# Mutating a minibinder against a Streptomyces endonuclease domain-containing protein

The target was an endonuclease domain-containing protein from Streptomyces, possibly just one domain of it.

Target sequence: MPHIPPPKSQCAHRKYGLTCVEYDRLRDDASASCQICGRSELDTQYGLVVDHDAKIGNWAVRGLLCNDCNAALPHGSSPDWAHSYLRNPWWKRELAARGIDDYKAIEEPPVGSRVLADGRLGFKRTRKGWEHTAAYFALPRSWEELNRRFGPHKIRVVS

Starting minibinder: MSETERRQKKNWDFAEKMSDALKRNPSLAADPEYQKMVDEIEAFDEEEFHENLNEFERRLDEAAEEVAREEREAA

The predicted pose of the binder on its target:
């Protein structure tokens, strides 16, 4: 069953960089069920939650979990009961489909370069860092910061 | 050129237009309507942004004209 999106500002998956279309694909991949215990979305009180790897970045979605499995999943370890879930996360499969084997290997473009992040946000590299084209008063971001927010698959070098 | 490439070119052209508008008129960065637009752009995904690109362009043009008018009146 496809998700029924609330108004766009209320779609929780957006904070992980997923459009509604991408989230629907994730739900289809998960068969609308918790990817650890198999509990159907219909048997949950608040639906499935998007799980991500905060050490990698906001974009690094692992999959969909029920609240119980999400709360039980420890930070920074790989328990046996979640091993198969953790070894092949959604983000890794998405990058592999795009030919990206090592997200850390993407070299920072030189000073003067321009990138388009998430197909919409422009940044220009100066000596101070990556400056947002629309909000140059904001603090410059590091390359690591951009990659943690958007992921290498959603940053395109323009020039 | 693919549809994806064409869309991303349009999106970058607008990002450059915003940058150019700020260079011409740095006071634009403090304009409340400009700030509201930037906040919305930050919150949108690519599809939402593309669907609203013409509206963002109109809002940018209006904000830039308002700031330019205010500066002429202050001179």

All structures and binding effects described here came from a prediction model, not from laboratory measurements.

## Trial 1: F44G

F44G was predicted to be harmful, so the starting design remained the parent, the best design so far. Binder Phe44 sat in the loop between helices 3 and 4 and hydrogen-bonded through its backbone to target Arg120. Glycine can make the same bond, but the model could not place this variant reliably. A more flexible loop may have been a liability in this particular sequence, though the contacts did not establish a cause.

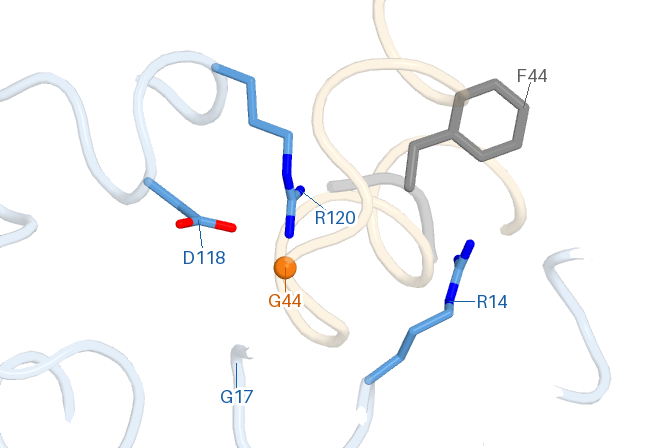
F44G overlaid on the parent's pose near target Arg14, Asp118 and Arg120, with the old side chain in gray, the new one in orange and target residues in blue. Throughout, dashed lines are the polar contacts of just the one model drawn; the text follows the consensus of the predictions, so the two can differ.

## Trial 2: A15S and E16R

With A15S and E16R, both in helix 1, predicted binding was weaker, and the variant had no dependable pose. Binder Ala15 had only grazed target Gly122 and Thr133, whereas binder Glu16 had formed salt bridges with target Arg114 and Lys124. Putting arginine beside two positive side chains could have turned attraction into repulsion, although the serine may also have contributed.

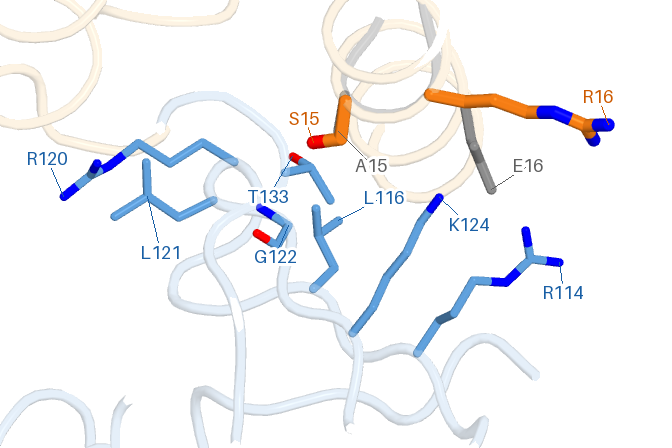
A15S and E16R overlaid on the parent's pose, with target Arg114, Gly122, Lys124 and Thr133.

## Trial 3: P26M and Y34L

P26M together with Y34L made the design less likely to bind, by the model, and left its position uncertain. Binder Pro26, in helix 2, had brushed target Tyr136. Binder Tyr34, in helix 3, had hydrogen-bonded to the backbone of target Ala134. Leucine has no hydroxyl for that bond, which offered one explanation, but removing the rigid proline could also have mattered.

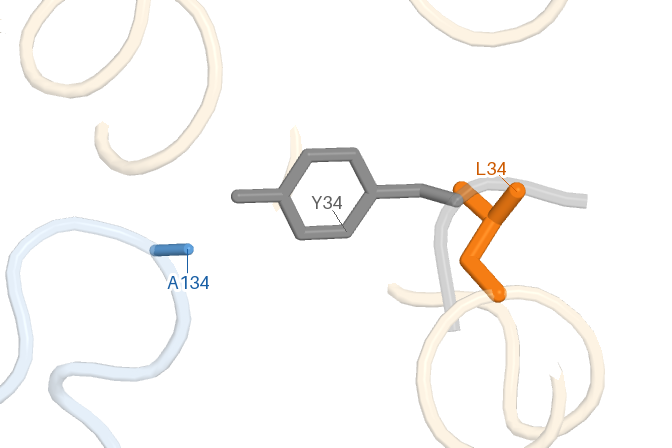
Y34L overlaid on the parent's pose beside target Ala134.

## Trial 4: N54P

N54P was expected to enhance affinity and became the new parent. Neither asparagine nor proline at this position in binder helix 4 made a lasting contact with the target. Elsewhere, binder Val38 came to rest against target Ala134, while binder Gln8 stopped packing against target Arg156. Proline often bends or interrupts a helix, so it may have adjusted the binder's shape, but the contacts gave no direct explanation.

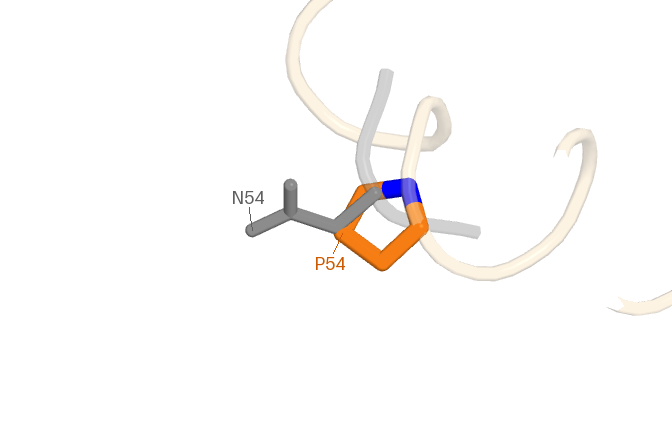
N54P, with no target residue close enough to be drawn.

## Trial 5: E42F and F49L

Predicted binding was much weaker with E42F and F49L, and no trustworthy pose emerged. Binder Glu42, in helix 3, had formed a salt bridge with target Arg149, a hydrogen bond with target His132, a packing contact with target Leu121 and a backbone hydrogen bond with target Arg120. Phenylalanine could supply neither polar side-chain interaction. In helix 4, binder Phe49 had lain against target Arg120, and leucine offered no flat ring for that contact. Either loss could have been costly.

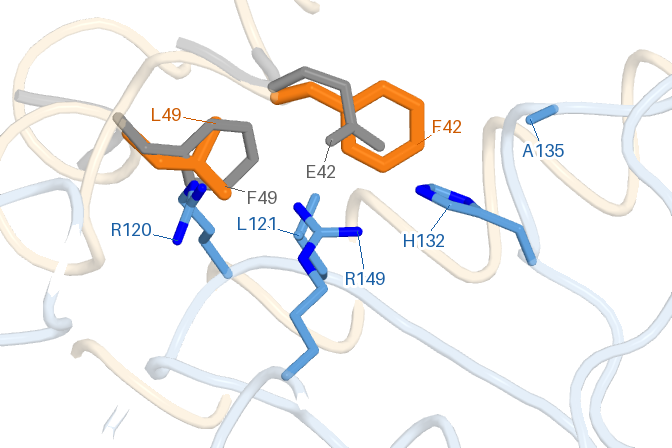
E42F and F49L overlaid on the parent's pose, with target Arg120, Leu121, His132 and Arg149.

## Trial 6: E16L and E42Y

The combination of E16L and E42Y was predicted to be very harmful, and the model could not settle on a complex. In this parent, binder Glu16 had only a glancing contact with target Arg114, which made binder Glu42 the likelier source of the drop. Tyrosine can form hydrogen bonds, but it is bulky and lacks the charge to pair with target Arg149.

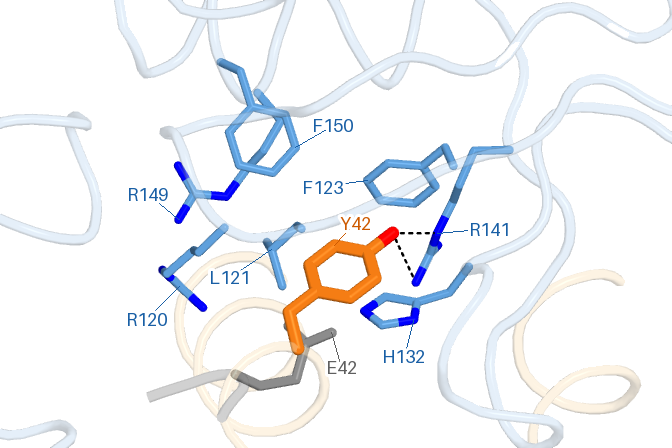
E42Y among target Arg120, Leu121, His132 and Arg149.

## Trial 7: E48A

E48A was expected to reduce affinity and was not kept. Binder Glu48, in helix 4, had rested against target Lys8 and formed a salt bridge with target Arg14. Alanine held on to neither. Binder Asp45 picked up a contact with target Arg14, apparently without making up the difference. This single mutation suggested that the positive patch on the target's helices favored a long, acidic partner.

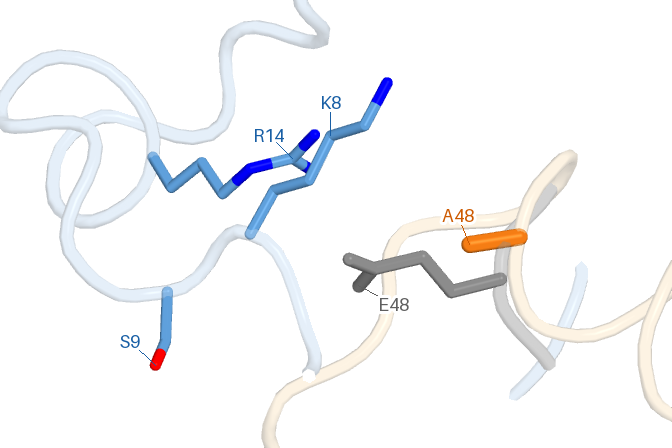
E48A near target Lys8, Ser9 and Arg14.

## Trial 8: Q8A and Q35R

Q8A and Q35R gave stronger predicted binding, and both were carried forward. Binder Gln8, in helix 1, had touched target Leu116 and hydrogen-bonded to target Arg156, whereas alanine simply sat against that arginine. In helix 3, binder Gln35 had skimmed target Phe137, and its replacement found no regular partner. Binder Glu48 also lost its contact with target Lys8. These changes did not account for the gain. Both new residues favor helices, which might have helped, but neither was tried alone.

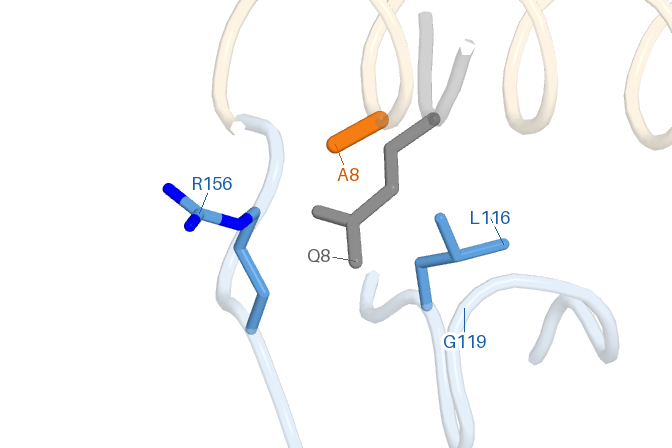
Q8A beside target Leu116, Gly119 and Arg156.

## Trial 9: E16F and F49L

By the model, E16F with F49L was far less likely to bind, and its placement was unreliable. Binder Glu16 had bridged to target Arg114 and Lys124 in the current parent, something phenylalanine could not do. F49L again removed the binder's ring from target Arg120. That mutation had now appeared in two steep declines, but each time alongside the loss of a salt-bridging glutamate, so its own share remained unknown.

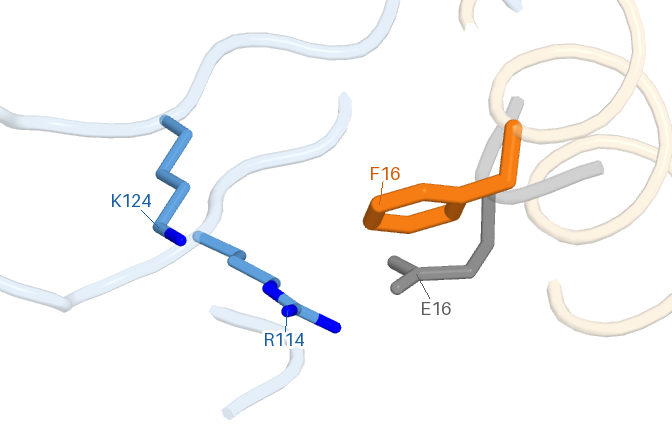
E16F next to target Arg114 and Lys124.

## Trial 10: E5M and K23L

E5M and K23L, both in helix 1, were expected to reduce affinity sharply, and the variant lacked a credible pose. Binder Glu5 had made only marginal contact with target Arg156, and binder Lys23 had sat close to the like charge of target Lys124. Relieving that repulsion might have seemed useful, and the contacts did not explain the result. Trading two charged residues for hydrophobic ones may have disturbed the binder itself.

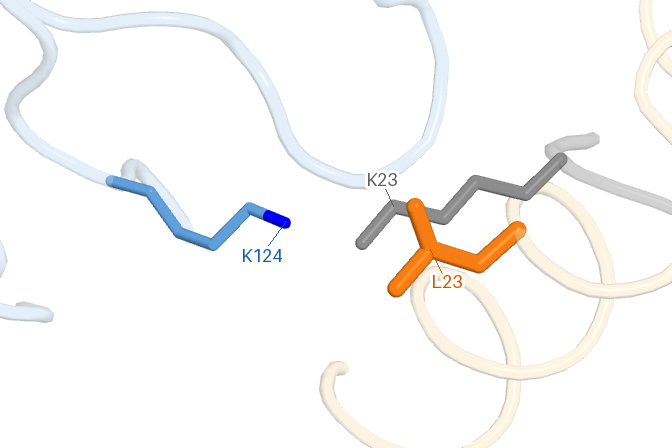
K23L near target Lys124.

## Trial 11: P26F and I41M

P26F plus I41M was predicted to be strongly harmful, with no well-defined complex. Both original binder residues had made backbone hydrogen bonds, Pro26 to target Tyr136 and Ile41, in helix 3, to target Arg120. Such bonds do not require a particular side chain, but they do depend on local shape. Replacing the proline or the branched isoleucine may have shifted that shape.

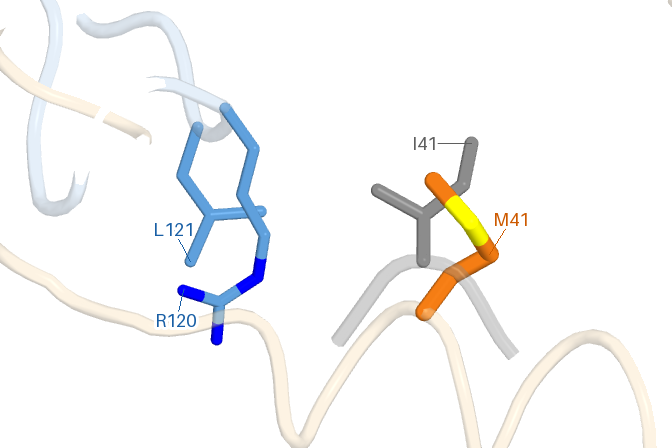
I41M overlaid on the parent's pose, with target Arg120 and Leu121.

## Trial 12: I41M and F44V

Predicted binding was weaker for I41M with F44V. Binder Met41 and Val44 both kept their backbone hydrogen bonds to target Arg120, so the contacts revealed no clear cause. The decline was smaller than in trial 11, which shared I41M, hinting that P26F had added to the damage there.

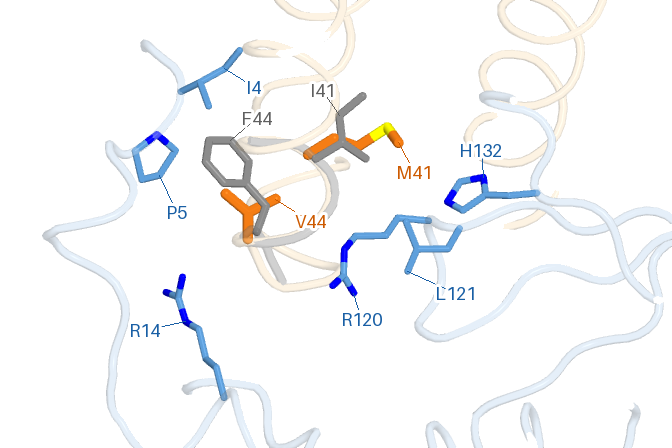
F44V and I41M near target Arg14, Arg120, Leu121 and His132.

## Trial 13: E42A and F44M

E42A and F44M left the design much less likely to bind, by the model, which could no longer position it with confidence. Methionine could in principle have preserved the backbone bond from binder position 44 to target Arg120. Alanine, however, could not replace binder Glu42's bonds to target His132 and Arg149. Small and large substitutes at 42 had now fared alike, pointing to the missing carboxylate, although each had come with a second mutation.

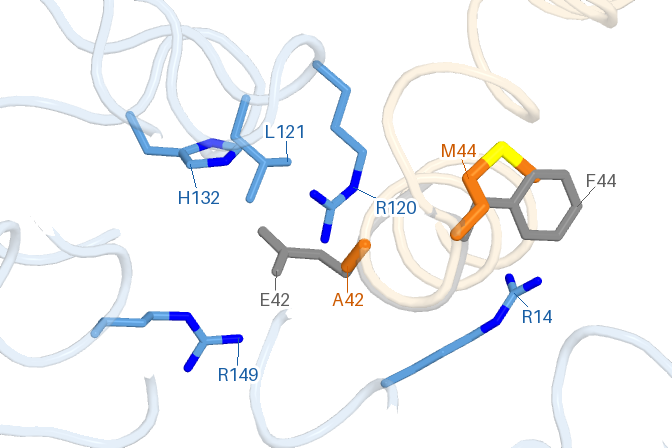
E42A and F44M with target Arg14, Arg120, His132 and Arg149.

## Trial 14: D45E

D45E alone was expected to reduce affinity greatly, and it yielded no reliable pose. Binder Asp45, in the loop before helix 4, had rested against target Thr19. Glutamate kept the charge and added just one methylene group. The loop may have had trouble accommodating that length in this parent, but the contacts did not explain so large an effect.

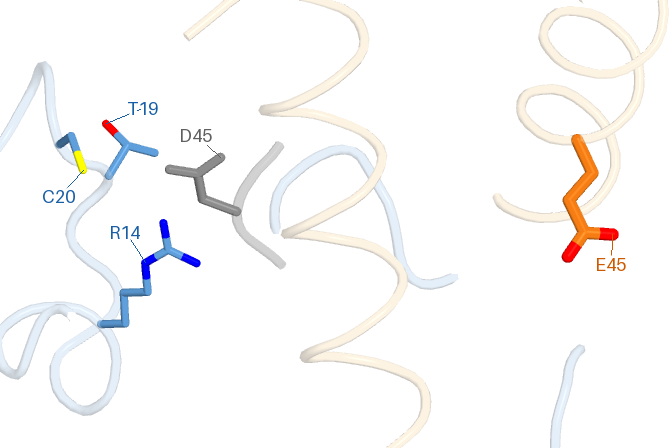
D45E overlaid on the parent's pose, with target Arg14, Thr19 and Cys20.

## Trial 15: T4S and F44G

T4S with F44G was predicted to be helpful, and this variant became the parent. In helix 1, binder Thr4 had hardly reached target Arg156, but serine hydrogen-bonded to it. Binder Gly44 retained the backbone bond to target Arg120.

The wider interface shifted too. Binder Val38 and Glu42 gained contacts with target Tyr136, and binder Glu48 regained target Lys8. Binder Glu16 lost its salt bridge to target Arg114, while binder Leu22 and Ala29 parted from target Tyr136 and Phe137, respectively. F44G had been unfavorable in trial 1, so either the serine or the mutations kept since then had apparently changed the picture.

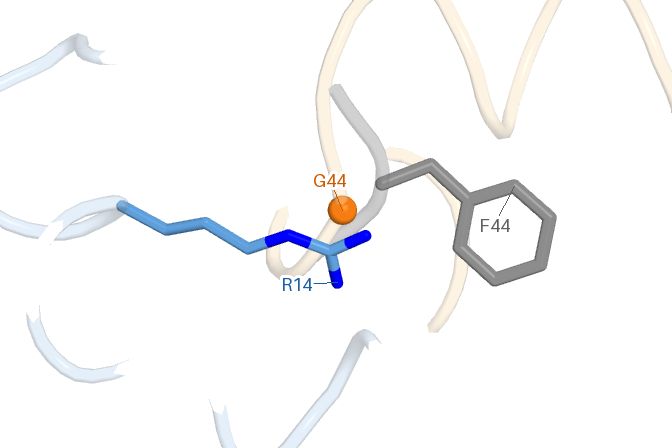
F44G near target Arg14.

## Trial 16: S19L and E42K

Predicted binding became far weaker with S19L and E42K, and the pose was uncertain. Binder Ser19, in helix 1, had hydrogen-bonded to target Lys124 and met target Thr133 through both packing and a backbone-to-backbone hydrogen bond. Leucine removed the hydroxyl and added bulk at that close approach. Meanwhile, lysine at binder position 42 put a positive charge where glutamate had paired with target Arg149. Either mutation was a plausible cause.

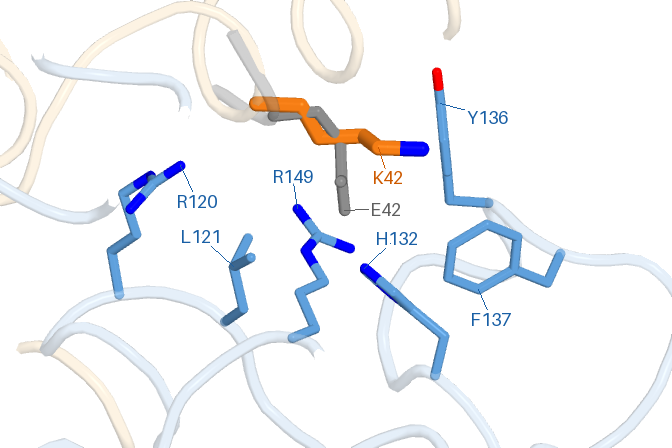
E42K overlaid on the parent's pose, with target Arg120, His132, Tyr136 and Arg149.

## Trial 17: L22A and R24A

L22A and R24A, both in helix 1, were predicted to be very harmful. Binder Leu22 had nestled against target Ala134 and Ala135, and alanine made no persistent contact. Binder position 24 had no regular target partner before or after. Binder Ser19 also lost its hydrogen bonds to target Lys124 and Thr133, and binder Val38 left target Tyr136. A restored salt bridge from binder Glu16 to target Arg114 and a contact between binder Arg35 and target Phe137 evidently did not compensate.

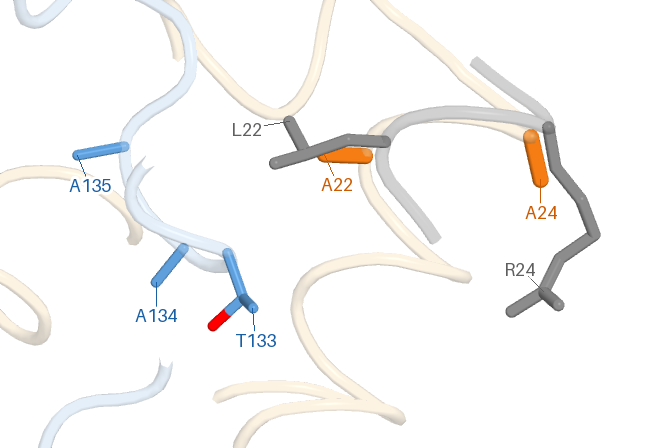
L22A and R24A, with target Thr133, Ala134 and Ala135.

## Trial 18: L22A

On its own, L22A also gave much weaker predicted binding, so R24A was not needed for a steep decline. Binder Ala22 touched target Tyr136 instead of Ala134 and Ala135. Binder Ser19 again lost both hydrogen bonds, and binder Val38 came off target Ala134, while binder Arg35 reached target Phe137. The leucine's hydrophobic bulk probably seated helix 1 against this target loop, holding the neighboring serine in position.

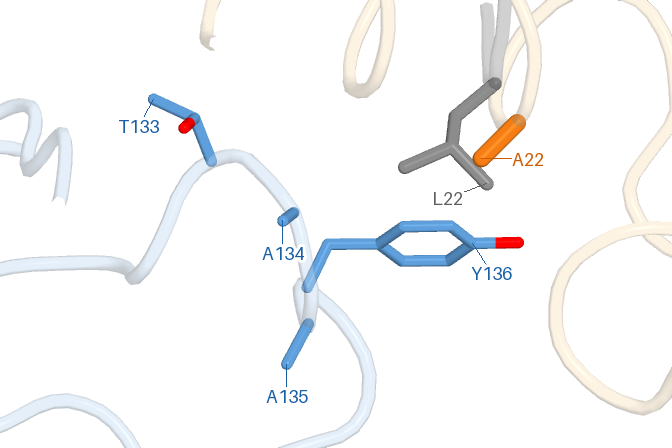
L22A beside target Thr133, Ala134, Ala135 and Tyr136.

## Trial 19: D45E and E62A

D45E with E62A was predicted to be harmless but no improvement, so the parent stood. Binder Glu45 kept the aspartate's contacts with target Arg14 and Thr19, including the salt bridge to the arginine, and added a hydrogen bond to the backbone of target Cys20. Binder position 62, in helix 4, stayed out of the interface.

Binder Glu16 regained its salt bridge to target Arg114, but binder Trp12 lost target Leu116, and binder Val38 and Glu42 lost target Tyr136. These gains and losses may have canceled. The contrast with trial 14 could have reflected a more accommodating loop with glycine at binder position 44, though T4S and E62A also distinguished the two variants.

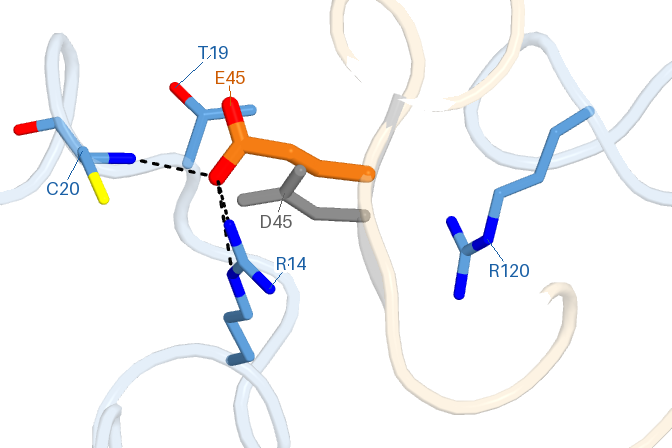
D45E near target Arg14, Thr19, Cys20 and Arg120.

## The resulting design

The best design came from trial 15 and carried T4S, Q8A, Q35R, F44G and N54P. Its predicted binding was much stronger than that of the starting design, and its interface was modelled with confidence.

Final sequence: MSESERRAKKNWDFAEKMSDALKRNPSLAADPEYRKMVDEIEAGDEEEFHENLPEFERRLDEAAEEVAREEREAA

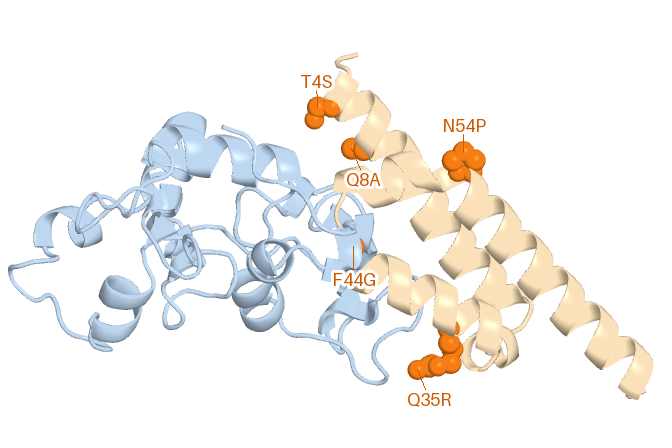
The whole final complex, with the target in pale blue, the binder in pale orange and side chains that differ from the start as orange spheres.

## What the target wanted from a binder

The predictions favored acidic binder residues facing the target's positive side chains. Glu42 paired with target Arg149 and His132, Glu16 with target Lys124, Asp45 and Glu48 with target Arg14, and Glu51 with target Lys8. Every variant that removed the acid at 16, 42 or 48 fared worse, although only position 48 was changed alone.

They also favored hydrophobic bulk against the target loop from Ala134 to Tyr136. Binder Leu22 had the clearest support, with Met18 and Val38 alongside it. Binder Trp12 covered the target's strands around Arg114, Leu116 and Gly122, and binder Phe49 lay against target Arg120. The tryptophan was never mutated and the phenylalanine never alone, so their importance rested mainly on the modelled structure.

Hydroxyl groups suited binder positions 4, 19 and 34, facing target Arg156, Lys124 and the Ala134 backbone, respectively. The binder's backbone at 41, 42 and 44 held target Arg120, and mutations at 44 and 45 depended on the surrounding sequence.

The predictions argued against shrinking binder Leu22, stripping out the interface acids or replacing polar residues with hydrophobic ones on appearance alone. They also favored looking beyond direct contacts, since N54P helped without touching the target.